# Mutating a minibinder against a DUF4183 domain-containing protein from Bacillales

Target sequence: MGHKKQNKIIKKTFIDFLPPSGCPDIYPGRRPAPKPTNVLKTDTSTYYAIAEEGQRIYTNENALNDHGEGVILDPNEASYYNLFINGVMQPHQIYELSSGFLYLKSEDLPLKGSPIILQFVIIKSF

Starting binder: SKSEELLKRLERQIKRAFKILIKAIKKYAKNGDDEDIKKHLKKAFKIFIIAVKDYLEEYLRAKRNQ

Modelled complex:
Amino acid sequence: MGHKKQNKIIKKTFIDFLPPSGCPDIYPGRRPAPKPTNVLKTDTSTYYAIAEEGQRIYTNENALNDHGEGVILDPNEASYYNLFINGVMQPHQIYELSSGFLYLKSEDLPLKGSPIILQFVIIKSF
Amino acid sequence: SKSEELLKRLERQIKRAFKILIKAIKKYAKNGDDEDIKKHLKKAFKIFIIAVKDYLEEYLRAKRNQ
Repeated sequence: MGHKKQNKIIKKTFIDFLPPSGCPDIYPGRRPAPKPTNVLKTDTSTYYAIAEEGQRIYTNENALNDHGEGVILDPNEASYYNLFINGVMQPHQIYELSSGFLYLKSEDLPLKGSPIILQFVIIKSF
Repeated sequence: SKSEELLKRLERQIKRAFKILIKAIKKYAKNGDDEDIKKHLKKAFKIFIIAVKDYLEEYLRAKRNQ
């Protein structure tokens, strides 16, 4: 199986000037109806780090002190998770995740200084 | 040199991987019948072996190019 095509970090979208994801659609004249009663609440835990030259392994020690939860959760305890490098969502094939560590499997690595964000989403039941 | 800097980075990766592996072994010793702990230990072993392999490959490459 050829890992080479999917072994690279997605470094850029097609548009460099894309605003950060989550530009809210805020216009008071178009407020949505109240949310349906079947919408489930979520807890979100975010681990934030800055890429270092040549580094594949990120642990809780690499967490930025004043950002996020500072902990890489056990992926089995989250409903789903995402890895963002420079704001770009990465496919699961290019990394390995387990409690307390993130391992980047890609052939290339993030440039030094690139923000690394692991987002863990826990969907709550009623 | 660039090769010496790369080897130092790869050595740091081995040290990180080793720390992770030791913690995983300790968790396994306490709770070895938990499937998630077993999977965690297997992942920790895998990344340690890869870190050592990456160091050795660079060491040998650098030696051939001297």

Nothing here is measured: all structures and effects on binding are a model's predictions.

## Variant 1

Q: What does R9I + Q13L + R16F do in the binder's first helix?

A: The modelled interaction gets far weaker, and no reliable pose emerges. In the starting design, R9 rests against target E53, Q13 hydrogen-bonds to the target's G54 backbone, and R16 bonds to target Q55. Hydrophobic side chains cannot make those bonds, which may explain the loss.

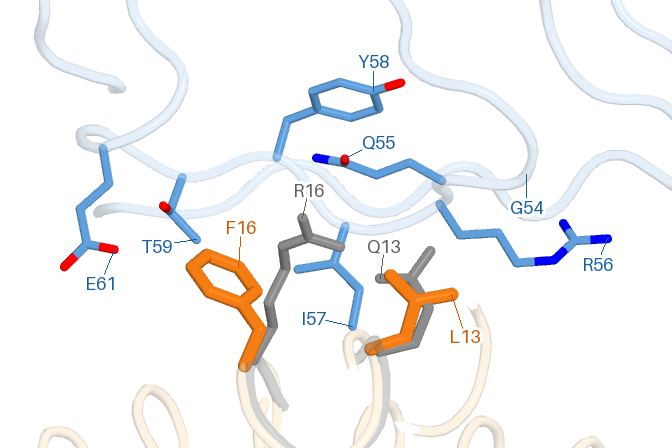
Q13L and R16F on the earlier pose near target G54, Q55 and I57, with old side chains gray, new ones orange and target residues blue. Here and below, any dashes link polar atoms that lie close in one sampled model; some don't hold up in repeat predictions, and the text doesn't count them.

## Variant 2

Q: How does I20V + D36G, one mutation per helix, fare?

A: It is far inferior by the score. The shorter V20 keeps target F101 but loses target T59, while G36 gives up a hydrogen bond to target N76. Both losses probably matter, and a new contact between binder I47 and target I57 does not compensate.

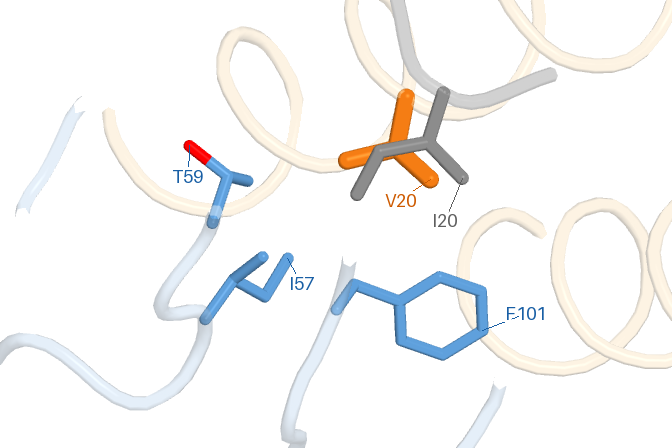
I20V beside target I57, T59 and F101.

## Variant 3

Q: What follows from K2R + D36N + K46R?

A: This variant is expected to be a stronger binder and becomes the parent sequence. On helix 2, N36 keeps the hydrogen bond to target N76 while removing a negative charge near target D74. R46 forms a salt bridge with target E96, which lysine only grazed. Either could explain the gain. R2 makes no lasting contact, and binder Q13 loses its bond to target G54.

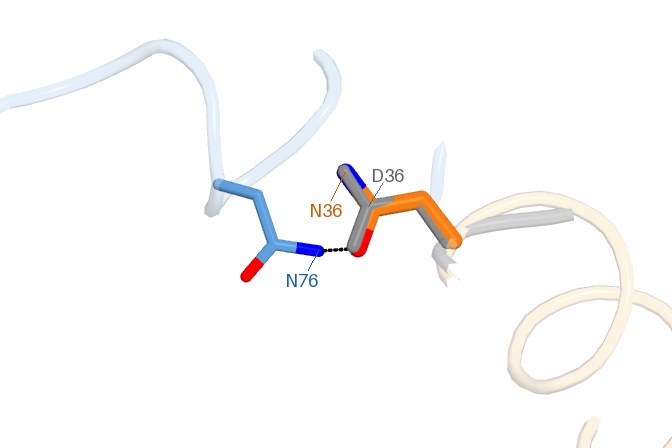
D36N beside target N76.

## Variant 4

Q: How does helix 1 respond to R9A + R16K + I20R?

A: The modelled interaction gets much weaker, with no dependable pose. Alanine lacks R9's reach toward target E53, and lysine may not reproduce R16's bond to target Q55. R20 puts a charge where isoleucine lay against target T59 and F101, probably a poor fit.

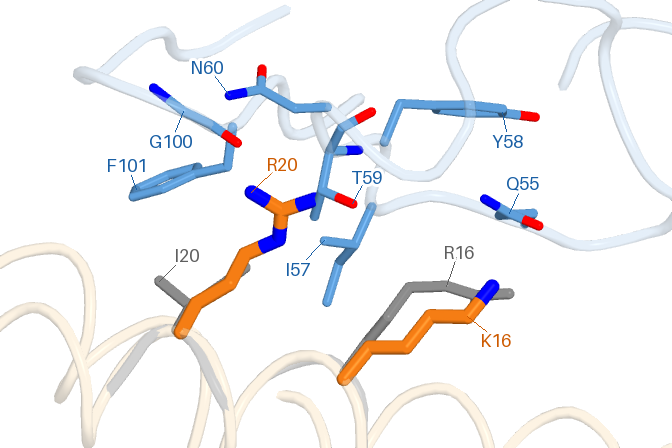
R16K and I20R on the earlier pose near target Q55, I57, T59 and F101.

## Variant 5

Q: What about I47V + D54E in helix 2?

A: The pair is inferior by the score. V47 retains target F101 and Y103 and adds I57, while the longer E54 reaches target R56 for a salt bridge. Binder Q13 gains backbone hydrogen bonds, although both it and binder R16 lose their packing on target I57. These mixed changes do not clearly explain the decline.

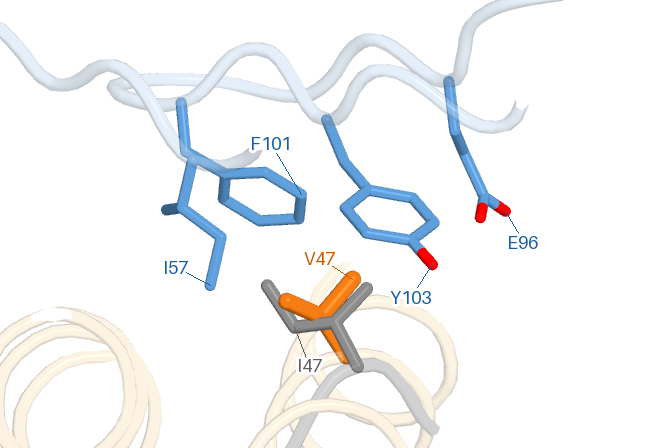
I47V among target I57, F101 and Y103.

## Variant 6

Q: What is the effect of Q13R + K19A + A44L?

A: A far weaker binder is expected, and its placement is uncertain. R13 is longer than the glutamine that fitted against target Q55 and I57, and A19 cannot keep the salt bridge to target E61. L44 adds bulk where alanine just brushed target F101, so crowding is possible.

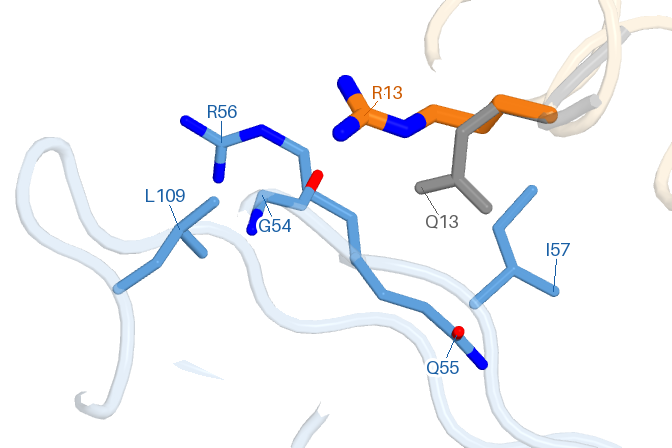
Q13R on the earlier pose near target G54, Q55, R56 and I57.

## Variant 7

Q: Where does K19L + R46P + I47V lead?

A: The modelled interaction gets much weaker. L19 and P46 give up the salt bridges to target E61 and E96, and proline probably distorts helix 2. V47 still lies against target F101 and Y103 and adds I57, while binder R16 loses its packing on target Q55 and I57.

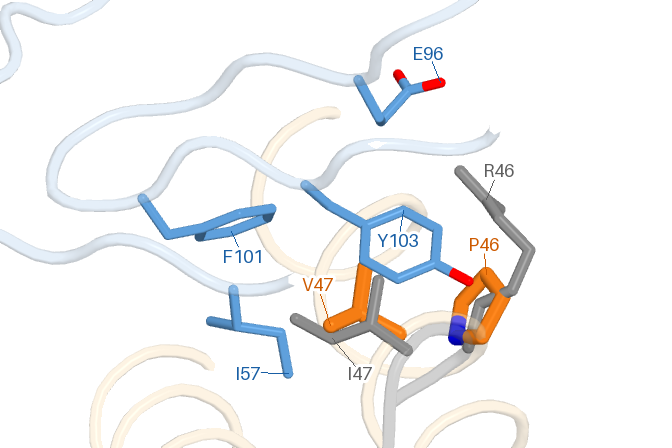
I47V and R46P near target I57, E96, F101 and Y103.

## Variant 8

Q: How does I20K + R46L compare with the parent sequence?

A: By the score it is far inferior, and the model finds no convincing pose. K20 brings charge to the packing site at target T59 and F101, while L46 cannot pair with target E96. Each substitution seems mismatched to its partner.

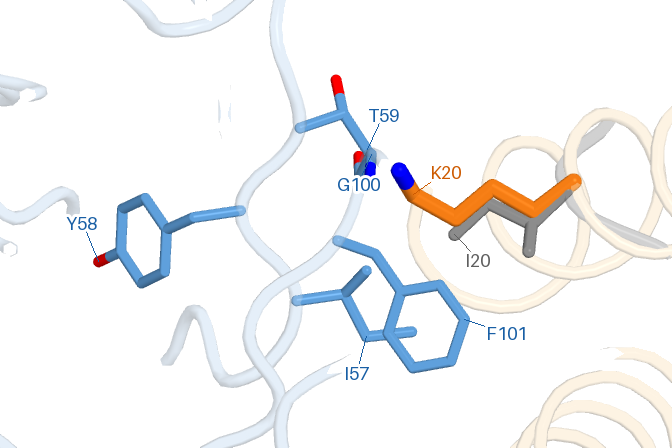
I20K on the earlier pose near target I57, T59 and F101.

## Variant 9

Q: What happens with R9K + Q13G + K27H, all in helix 1?

A: The variant is expected to be a much weaker binder, without a trustworthy pose. Glycine removes the side chain that met target Q55 and I57 and may loosen the helix. K9 keeps the charge near target E53, and K27 hardly reached target S99, so Q13G is the likeliest cause.

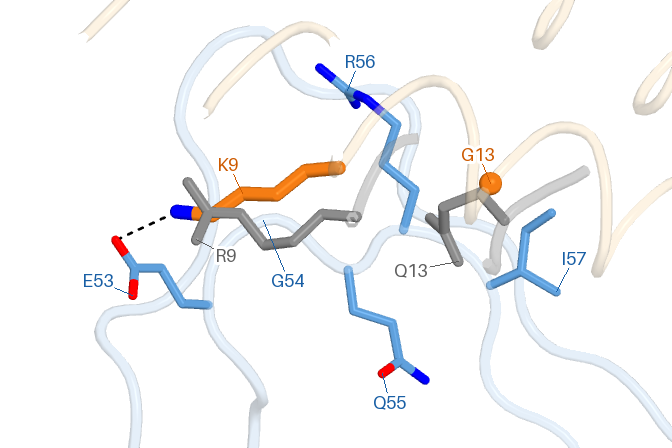
R9K and Q13G near target E53, Q55 and I57.

## Variant 10

Q: What does R9A + A17N do to helix 1?

A: The modelled interaction gets far weaker, leaving the pose unresolved. A9 removes the side chain that touched target E53. N17 places a larger, polar group, less suited to helices, where alanine skimmed the hydrophobic target I57. Either could be responsible.

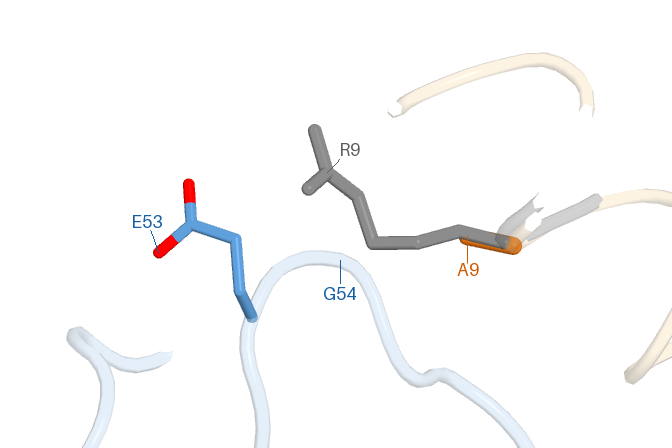
R9A on the earlier pose near target E53 and G54.

## Variant 11

Q: How does Q13R + I20L + I47V perform?

A: It is far inferior by the score and has no reliable pose. Arginine may again be too long for the site at target Q55 and I57. L20 and V47 stay hydrophobic but reshape the surface that met target F101, so their contribution cannot be excluded.

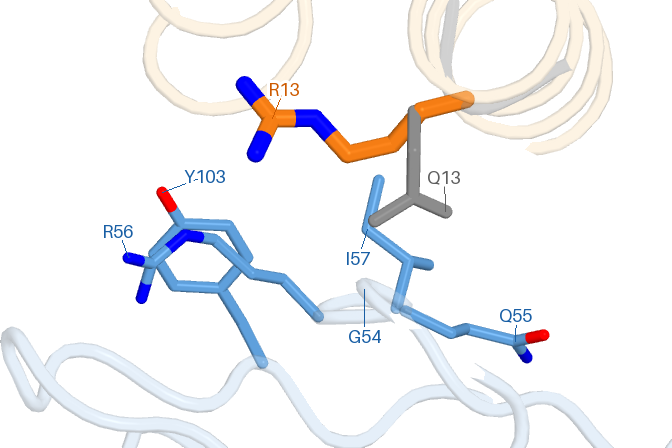
Q13R on the earlier pose near target G54, Q55, R56 and I57.

## Variant 12

Q: What comes of N36D + H40F + K43P in helix 2?

A: Expect a much weaker binder, which the model cannot place with confidence. D36 restores the negative charge that sat near target D74, and F40 cannot make histidine's hydrogen bond to target S98. P43 replaces a lysine bonded to the target's L97 backbone and probably kinks the helix.

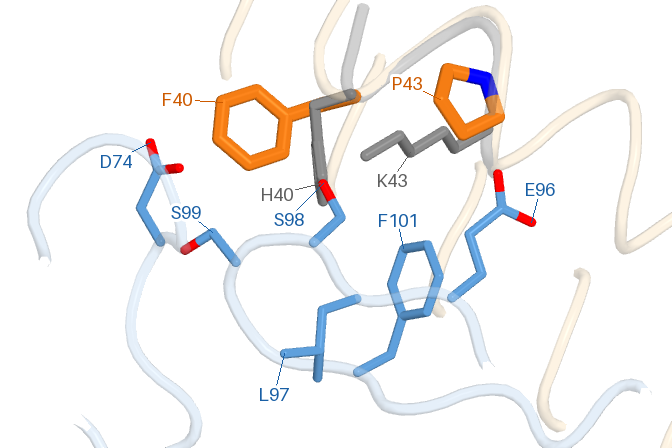
K43P and H40F on the earlier pose near target E96, L97, S98 and F101.

## Variant 13

Q: What does R16T + K43L + D54E change?

A: The modelled interaction gets stronger, making this the new parent sequence. L43 trades lysine's bond to the target's L97 backbone for hydrophobic contact with target F101, and still touches target E96. E54 forms a salt bridge with target R56. The smaller T16 keeps target I57 but releases Q55, while binder Q13 now bonds to the target backbone at G54, R56 and I57. Binder K19 loses its salt bridge to target E61.

Variant 5 also had the E54 bridge and those Q13 bonds, so T16 or L43 may make the difference.

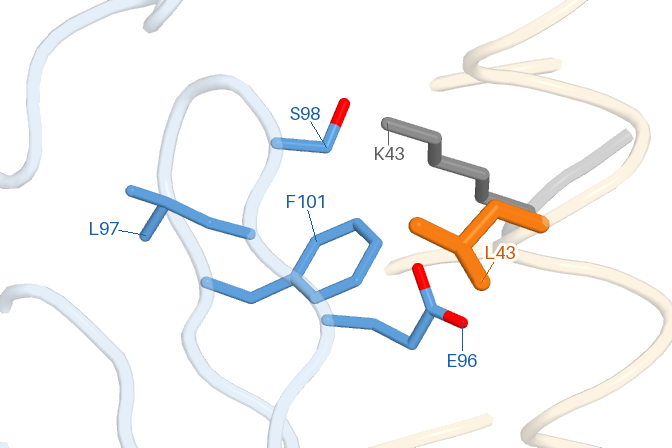
K43L beside target E96, L97 and F101.

## Variant 14

Q: What results from K19R + I20N + L43E?

A: This variant is inferior by the score and adopts a different pose. The polar N20 leaves target T59 and F101 to hydrogen-bond with target S98 and S99. E43 bonds to the target's L97 backbone but loses F101 and sits near the like-charged target E96. R19 makes no lasting contact. Lost hydrophobic packing and repulsion plausibly outweigh the new bonds.

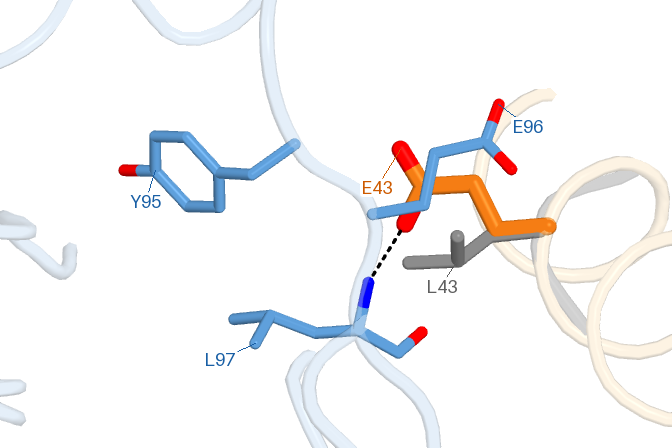
L43E near target Y95, E96 and L97, with the old binder laid onto the new pose.

## Variant 15

Q: What is the outcome of Q13Y + I20A + I47M?

A: The modelled interaction gets far weaker, and no clear pose remains. Tyrosine is unlikely to reproduce Q13's bonds to the target backbone, and A20 is probably too small to cover target T59 and F101. M47 puts a flexible chain where a branched one met target I57, F101 and Y103.

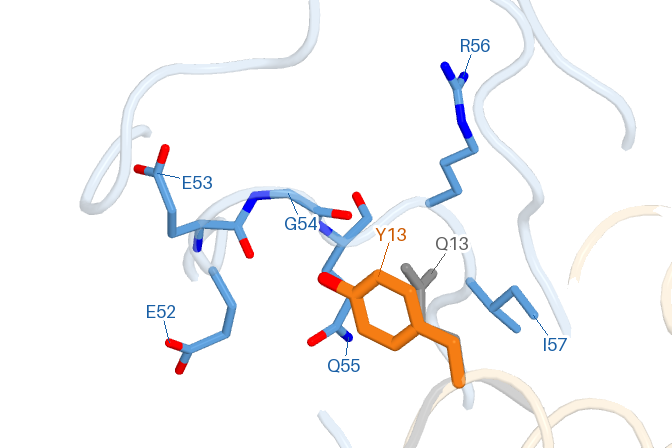
Q13Y on the earlier pose near target G54, Q55, R56 and I57.

## Variant 16

Q: How does R9Q + I47V fare?

A: It is superior by the score and becomes the parent sequence. Q9 hydrogen-bonds to target Q55 in place of arginine's bond to the target's E53 backbone, and binder R2 now forms a salt bridge with E53. V47 keeps target I57 and Y103 but leaves F101. Binder Q13 loses its bond to target G54 and takes over packing on target I57 from binder T16.

I47V also appears in three inferior variants, so the gain may come from R9Q or depend on the surrounding mutations.

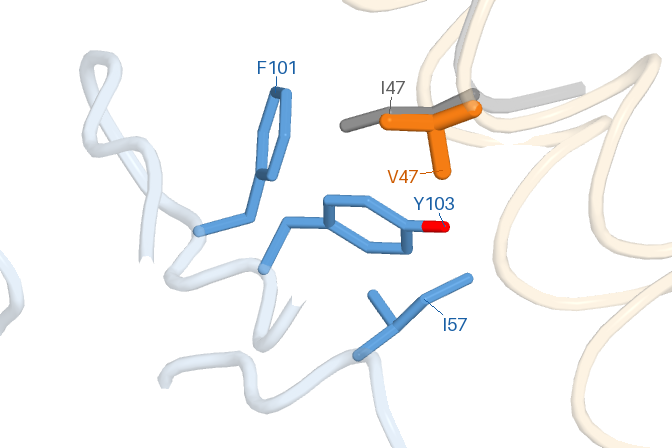
I47V near target I57, F101 and Y103.

## What the predictions favor

Variant 16 is the best overall. It carries K2R + R9Q + R16T + D36N + K43L + K46R + I47V + D54E, has a confidently modelled interface and is expected to be a far stronger binder than the starting design.

Final binder: SRSEELLKQLERQIKTAFKILIKAIKKYAKNGDDENIKKHLKLAFRVFIIAVKEYLEEYLRAKRNQ

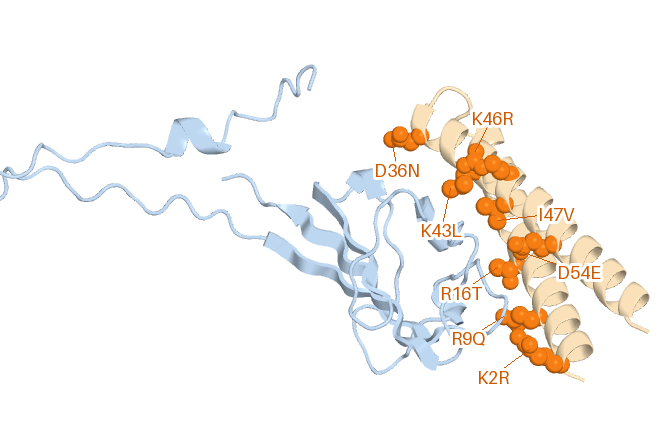
The final complex, with the target pale blue, the binder pale orange and mutated side chains as orange spheres.

Because mutations always come in groups, each preference is an inference. The predictions favor a hydrophobic center, with binder I20 and L43 on target F101, binder V47 on target I57 and Y103, and binder I50 on target Y103.

Around it, they favor hydrogen-bonding side chains: binder Q13 for the target's R56 and I57 backbone, Q9 for target Q55, N36 for target N76 and H40 for target S98. Opposite charges complete the interface, pairing binder R2, R46 and E54 with target E53, E96 and R56, respectively.

Avoid prolines within helix 2 and acidic side chains near target D74 or E96. Above all, keep binder Q13 and I20, since every variant that replaces either is predicted to bind more weakly.